An isoleucine on a β-strand anchors a small nonpolar patch, with lysines and acidic side chains nearby, on the surface of this target. The target is an Activator of Hsp90 ATPase homologue 1/2-like C-terminal domain-containing protein from the Bacteroidota/Chlorobiota group.

Target sequence: MANIKHLITISCSANTIYRALTTKKGIQGWWTPDTVIEPAVDSIAEFTFGERYHNKMIIKDLQPDRRVEWECIEGDKEWIGTVFIFDLEDNDGKTILRFSQNNWREATDFYAYCNFQWGQYMVSLKHYCETGKGSPFDPNNFE

Starting design, a 76-residue minibinder: SRLERGQAILDYVERLKVRYPAPRAVDPLRVYGRSVRRYLVEPSSEESDVEWFEENAQRLARLFEARRRARERARQ

Predicted structure:
């Protein structure tokens, strides 16, 4: 079992990041334009990346301005059962984000690919929260 | 057999749907049941997949039992 982990500091409030993680407009700004989401525990969020990746998450936990937790329940076989955690900690006018995708069965090539992609999307989230402009998935240029 | 175990997991998920009925819009257990069917009841699954999806079903069952107990406590 393996976990993907990234830690970044973002020059904004935890509330700004929480909204970026829990609203359609937010997710579309940094991750994927093809998004269905409501900020409700036990609801289903859908994140689609072109024709190749169609993922559905149960929202397991929402603690305003502190924590978002999802579990993948439909999508890629290696993603199903993995748990996404976004922990937010205020720190002197900035926010520390601790991201993880936990409970991978093993560290495959797809795991390594996702680890790199998550690093890039954490930068996208940082830029979105700090400037209003991220680098979400573009079906014409996603490598 | 692996296919029989996959069907047993799908049957278990169907029982969870009865015990933990979803609110009106989207049922997470129905969504998860599609994953079980896609990966365990179809021909391409492996033995380690069976164990993995069974563990996932049990985790979801524990989550929804905790939700049920919390709602019951709130009404008391």

That isoleucine is the target's Ile73, and the binder faces it with helices 2 and 3. All structures and outcomes here are computed predictions, with nothing measured in a lab. Each variant is compared with the current lead, initially the starting design.

## Variant 1: R67D

Problem: The binder's Arg67 lies on helix 3. What does reversing its charge do?

Solution: R67D is predicted to be very harmful. Arginine packs against the target's Asp42, forms a salt bridge with it and hydrogen-bonds to the Lys60 backbone. The variant cannot be placed reliably, probably because aspartate loses those bonds and repels Asp42.

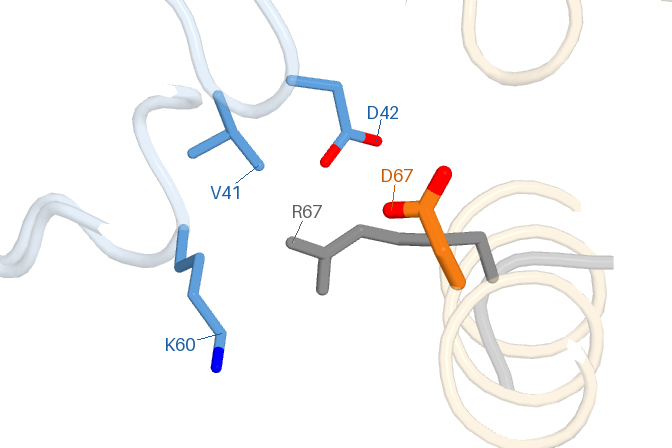
R67D overlaid on the earlier pose, with the old side chain gray, the new one orange, and target residues Val41, Asp42 and Lys60 blue. The close-ups each come from a single predicted structure, whose polar contacts are dashed; the text goes by what most predictions agree on, which may be fewer bonds.

## Variant 2: Y39R

Problem: How does arginine fare in place of the binder's Tyr39, on helix 2?

Solution: Y39R comes out far behind in the prediction. Tyrosine rests against the target's Lys77 and Ile80 and hydrogen-bonds to the Gly75 and Lys77 backbones. No convincing complex forms with arginine, which plausibly trades ring packing for repulsion from Lys77.

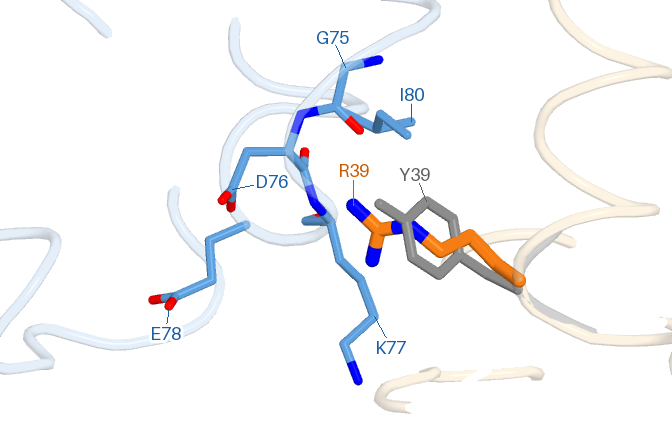
Y39R on the earlier pose, beside target Gly75, Lys77 and Ile80.

## Variant 3: Y39H and R67F

Problem: What if binder positions 39 and 67 become histidine and phenylalanine?

Solution: The predicted effect of Y39H with R67F is strongly negative, leaving the binding mode uncertain. Histidine may cover the target's Lys77 and Ile80 less well than tyrosine, and phenylalanine cannot form the Asp42 salt bridge. Neither mutation can be blamed alone.

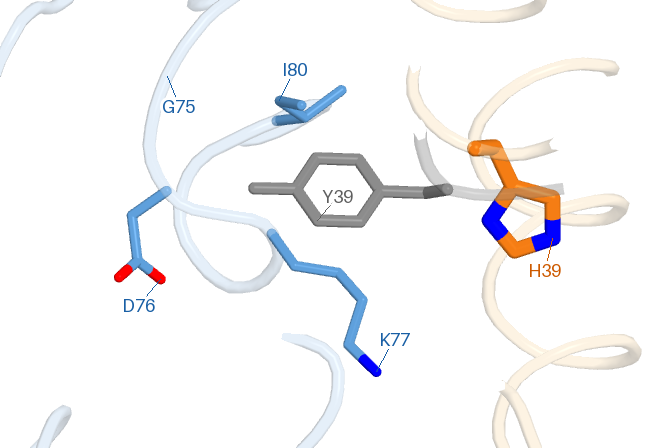
Y39H on the earlier pose, near target Gly75, Lys77 and Ile80.

## Variant 4: S35H

Problem: What happens when the binder's Ser35, on helix 2, becomes histidine?

Solution: S35H is expected to reduce affinity sharply. Serine hydrogen-bonds to the backbone of the target's Ile73, whereas the variant finds no dependable fit. So close an approach probably leaves too little room for a ring.

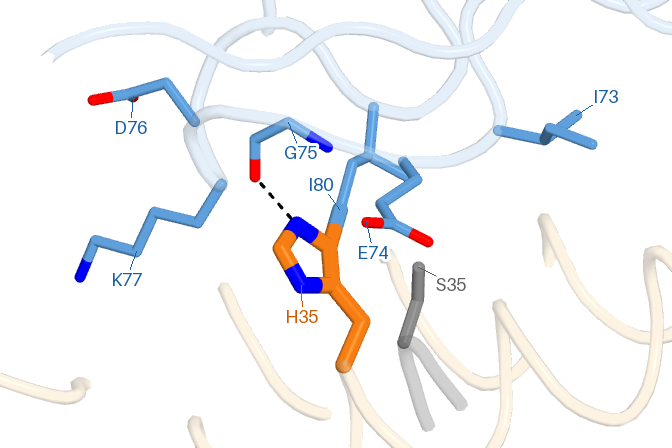
S35H with target Ile73, Glu74 and Ile80.

## Variant 5: F53G

Problem: What follows from removing the binder's Phe53 side chain, on helix 3?

Solution: F53G falls far behind in the prediction. The ring lies against the target's Ile80, and without it the binder's placement is unclear. Glycine likely sacrifices hydrophobic contact and may also loosen the helix.

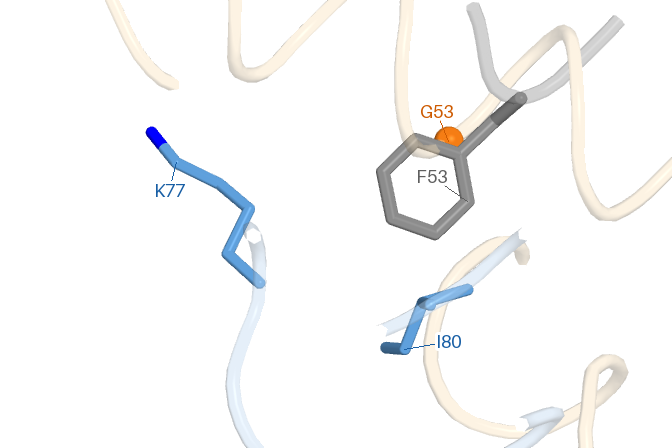
F53G on the earlier pose, with target Lys77 and Ile80.

## Variant 6: Y32G

Problem: How does glycine do in place of the binder's Tyr32, on helix 2?

Solution: Y32G has a large negative predicted effect and yields no reliable complex. Tyrosine only grazes the target's Ile73 and Ile80, so contacts explain little. Its bulk may support the binder's own fold.

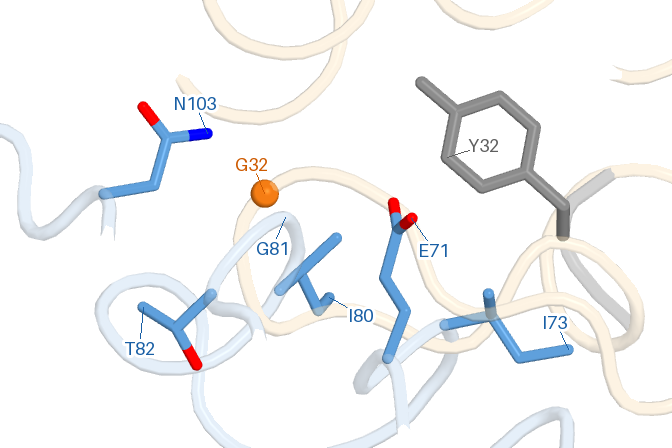
Y32G on the earlier pose, near target Ile73 and Ile80.

## Variant 7: R59D

Problem: What does a charge reversal do at the binder's Arg59, on helix 3?

Solution: R59D is predicted to be highly harmful. Arginine just brushes the target's Glu71, Gly81 and Asn103, yet the variant has no settled position. Aspartate may repel Glu71 where arginine offers attraction.

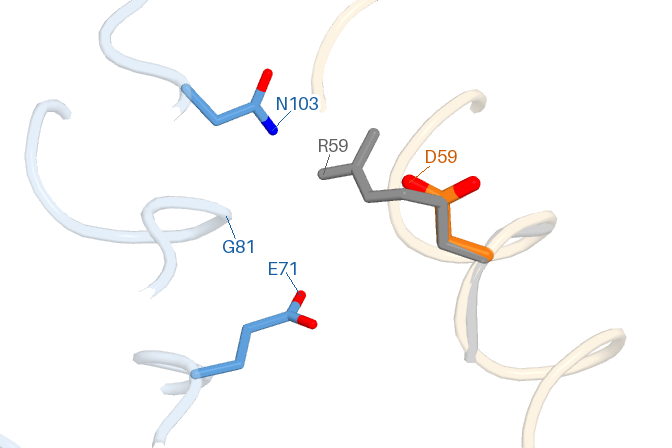
R59D on the earlier pose, with target Glu71, Gly81 and Asn103.

## Variant 8: Y39F

Problem: What follows from removing the hydroxyl of the binder's Tyr39?

Solution: Y39F comes out ahead in the prediction and becomes the current lead. The hydrogen bonds to the target's Gly75 and Lys77 backbones disappear, but the ring still packs against Lys77 and Ile80, suggesting that packing is what counts here. Elsewhere, binder Arg38 takes up a hydrogen bond to the Gly75 backbone, binder Tyr32 settles against target Ile73, and binder Arg59 nears the target's like-charged Lys60.

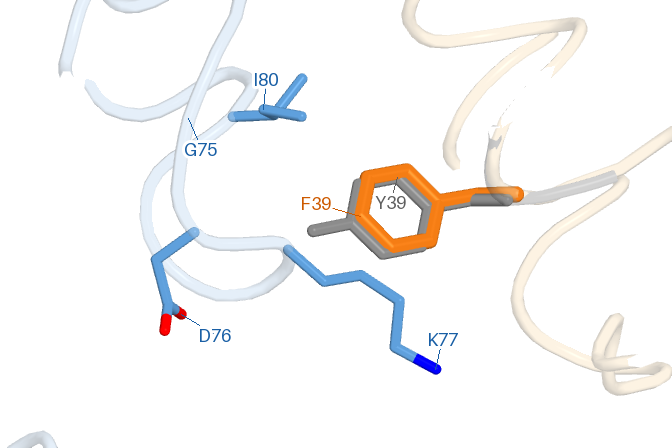
Y39F with target Gly75, Lys77 and Ile80.

## Variant 9: R59A

Problem: What happens when the binder's Arg59 becomes a neutral alanine?

Solution: R59A is expected to reduce affinity greatly. In the current lead, arginine forms a salt bridge with the target's Glu71 and hydrogen-bonds to the Gly81 backbone, despite Lys60 nearby. Alanine gives no trustworthy complex, suggesting that losing arginine is costly even without an added negative charge.

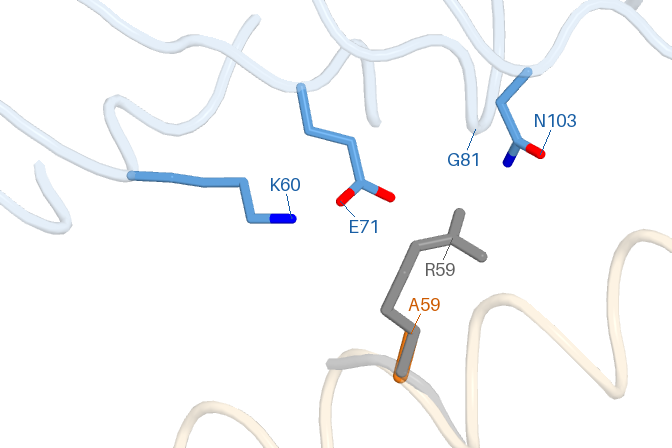
R59A on the earlier pose, with target Lys60, Glu71 and Gly81.

## Variant 10: S48E

Problem: The binder's Ser48, on helix 3, faces the target's Arg105. How does glutamate fare there?

Solution: The predicted effect of S48E is strongly negative. Serine hydrogen-bonds to Arg105 through both backbone and side chain, while the variant cannot be positioned with confidence. Although its charge is complementary, glutamate may be too long for this geometry.

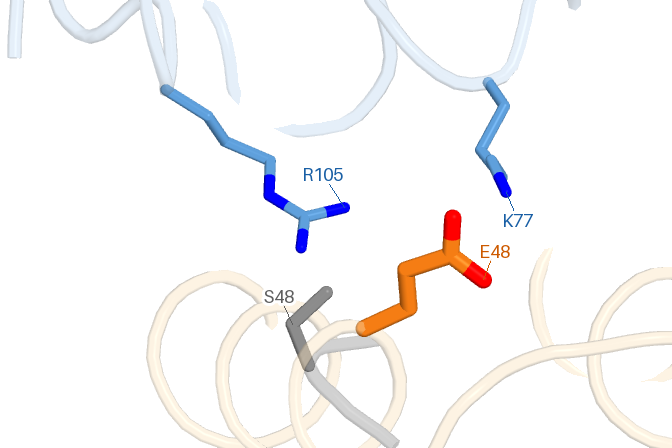
S48E on the earlier pose, with target Lys77 and Arg105.

## Variant 11: R67M

Problem: What does methionine, long but uncharged, do at binder position 67?

Solution: R67M lands far behind in the prediction, with no clear binding mode. Methionine could pack against the target's Asp42 but cannot reproduce arginine's salt bridge or its bond to the Lys60 backbone. Together with the earlier replacements, this points to a need for the charged tip.

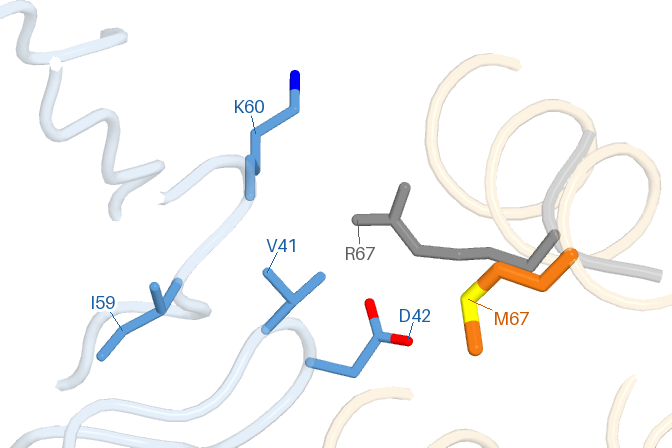
R67M with target Asp42 and Lys60.

## Variant 12: Y32A

Problem: How does alanine fare in place of the binder's Tyr32?

Solution: Y32A is predicted to be very harmful. Tyrosine now packs against the target's Ile73, and trimming it leaves the complex uncertain. Since alanine suits helices, the missing ring probably explains both this result and Y32G better than backbone flexibility does.

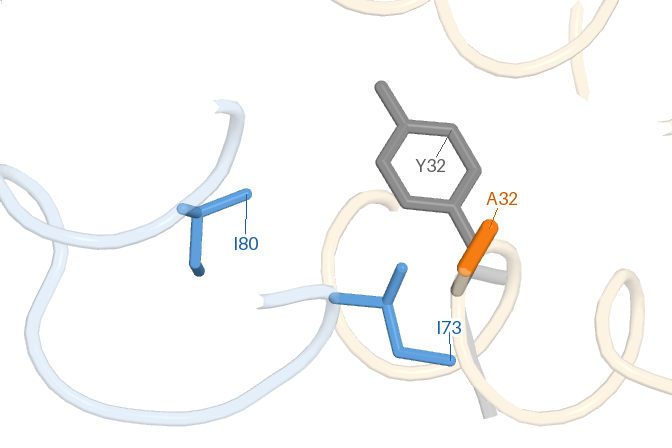
Y32A on the earlier pose, with target Ile73 and Ile80.

## Variant 13: S35T and A70E

Problem: What if the binder's Ser35 becomes threonine while Ala70, on helix 3, becomes glutamate?

Solution: S35T with A70E is expected to enhance affinity, and both enter the current lead. Threonine keeps the hydrogen bond to the target's Ile73 backbone and adds packing against Ile80. Position 70 makes no lasting target contact before or after.

Binder Arg24 also gains contact with target Asp42, while binder Val26, Tyr32 and Phe39 lose their packing against target Ile44, Ile73 and Ile80, respectively. Threonine's extra methyl is a plausible source of the gain, but neither mutation is tested alone.

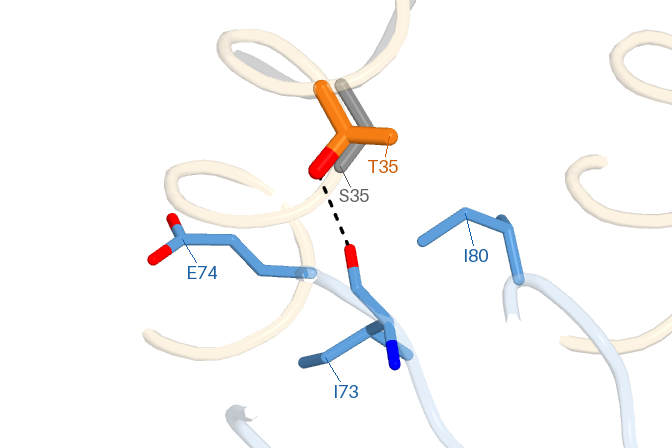
S35T with target Ile73, Glu74 and Ile80.

## Variant 14: E46T

Problem: What happens when Glu46, in a binder loop, becomes threonine?

Solution: E46T is predicted to be helpful and is carried forward. Neither side chain touches the target consistently, so direct contacts do not explain the result. Binder Arg59 no longer sits close to target Lys60, which might ease repulsion.

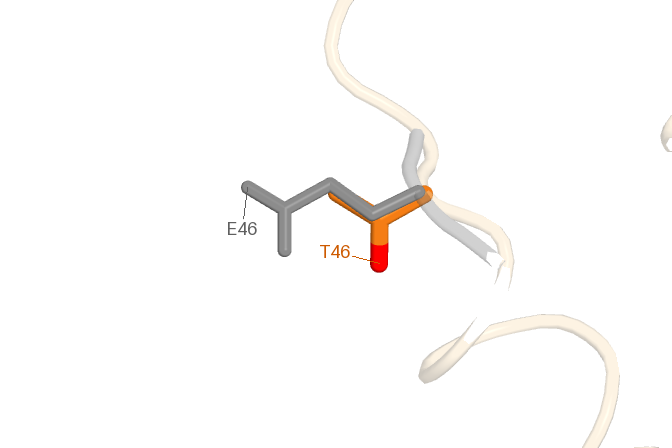
E46T, with no target residue close enough to draw.

## Variant 15: L63E

Problem: The binder's Leu63, on helix 3, faces the target's Lys60. How does glutamate do there?

Solution: L63E comes out behind in the prediction and is not kept. Leucine's packing against Lys60 gives way to a salt bridge, but the new carboxylate also lies near the target's Glu71. Binder Arg59 approaches Lys60 again, while binder Arg34 pairs with target Glu74 and binder Phe64 meets target Asp42. Repulsion and lost packing apparently outweigh the gains.

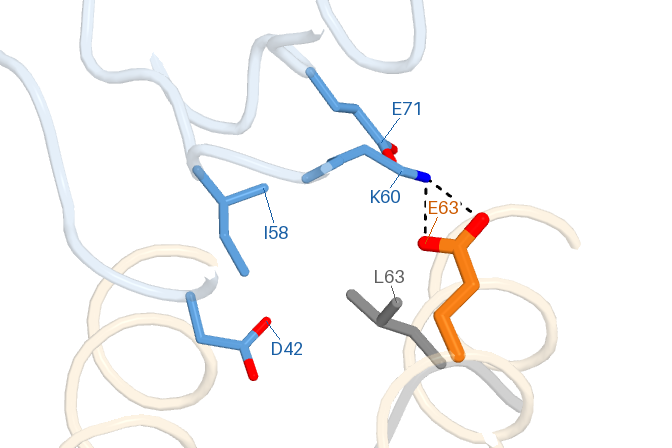
L63E with target Asp42, Lys60 and Glu71.

## Variant 16: D49W

Problem: What does tryptophan do in place of the binder's Asp49, on helix 3?

Solution: D49W has a large negative predicted effect. Aspartate lies against the target's Lys77 and forms salt bridges with it and Arg105. The variant lacks a credible fit, probably because a bulky neutral ring satisfies neither charge.

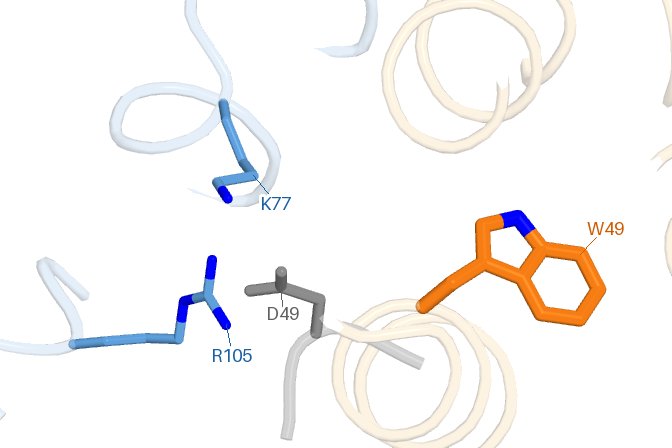
D49W on the earlier pose, with target Lys77 and Arg105.

## What the predictions favor

The best design carries S35T, Y39F, E46T and A70E, and comes out far ahead of the start in the prediction, with a confidently modelled interface.

Final sequence: SRLERGQAILDYVERLKVRYPAPRAVDPLRVYGRTVRRFLVEPSSTESDVEWFEENAQRLARLFEARRRERERARQ

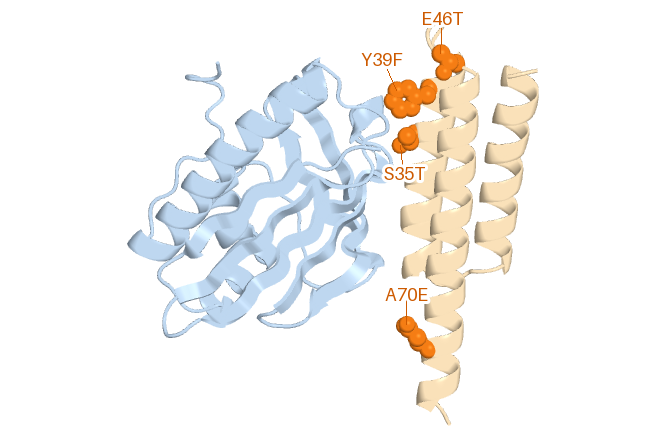
The final complex, with the target pale blue, the binder pale orange and side chains that differ from the start as orange spheres.

Around the target's Ile73, Lys77 and Ile80, the predictions favor aromatic rings at binder positions 32, 39 and 53, with phenylalanine preferred to tyrosine at 39. Position 35 appears to need a small hydroxyl-bearing side chain that reaches the Ile73 backbone. Binder Pro28, Val31, Trp52 and Phe64 supply further packing, though no variant tests them.

Among the charged contacts, they favor binder Arg67 against target Asp42 and binder Asp49 against target Lys77 and Arg105. Binder Ser48 and Arg59 are worth keeping too, although, like Tyr32, they show no steady contact in the final model. Leucine is preferred to glutamate at 63, as is threonine at loop position 46.

The changes to avoid, on these predictions, are stripping the aromatic rings, placing arginine at 39, crowding position 35, removing the charges at 49, 59 or 67, and adding glutamate merely because a positive target residue is near.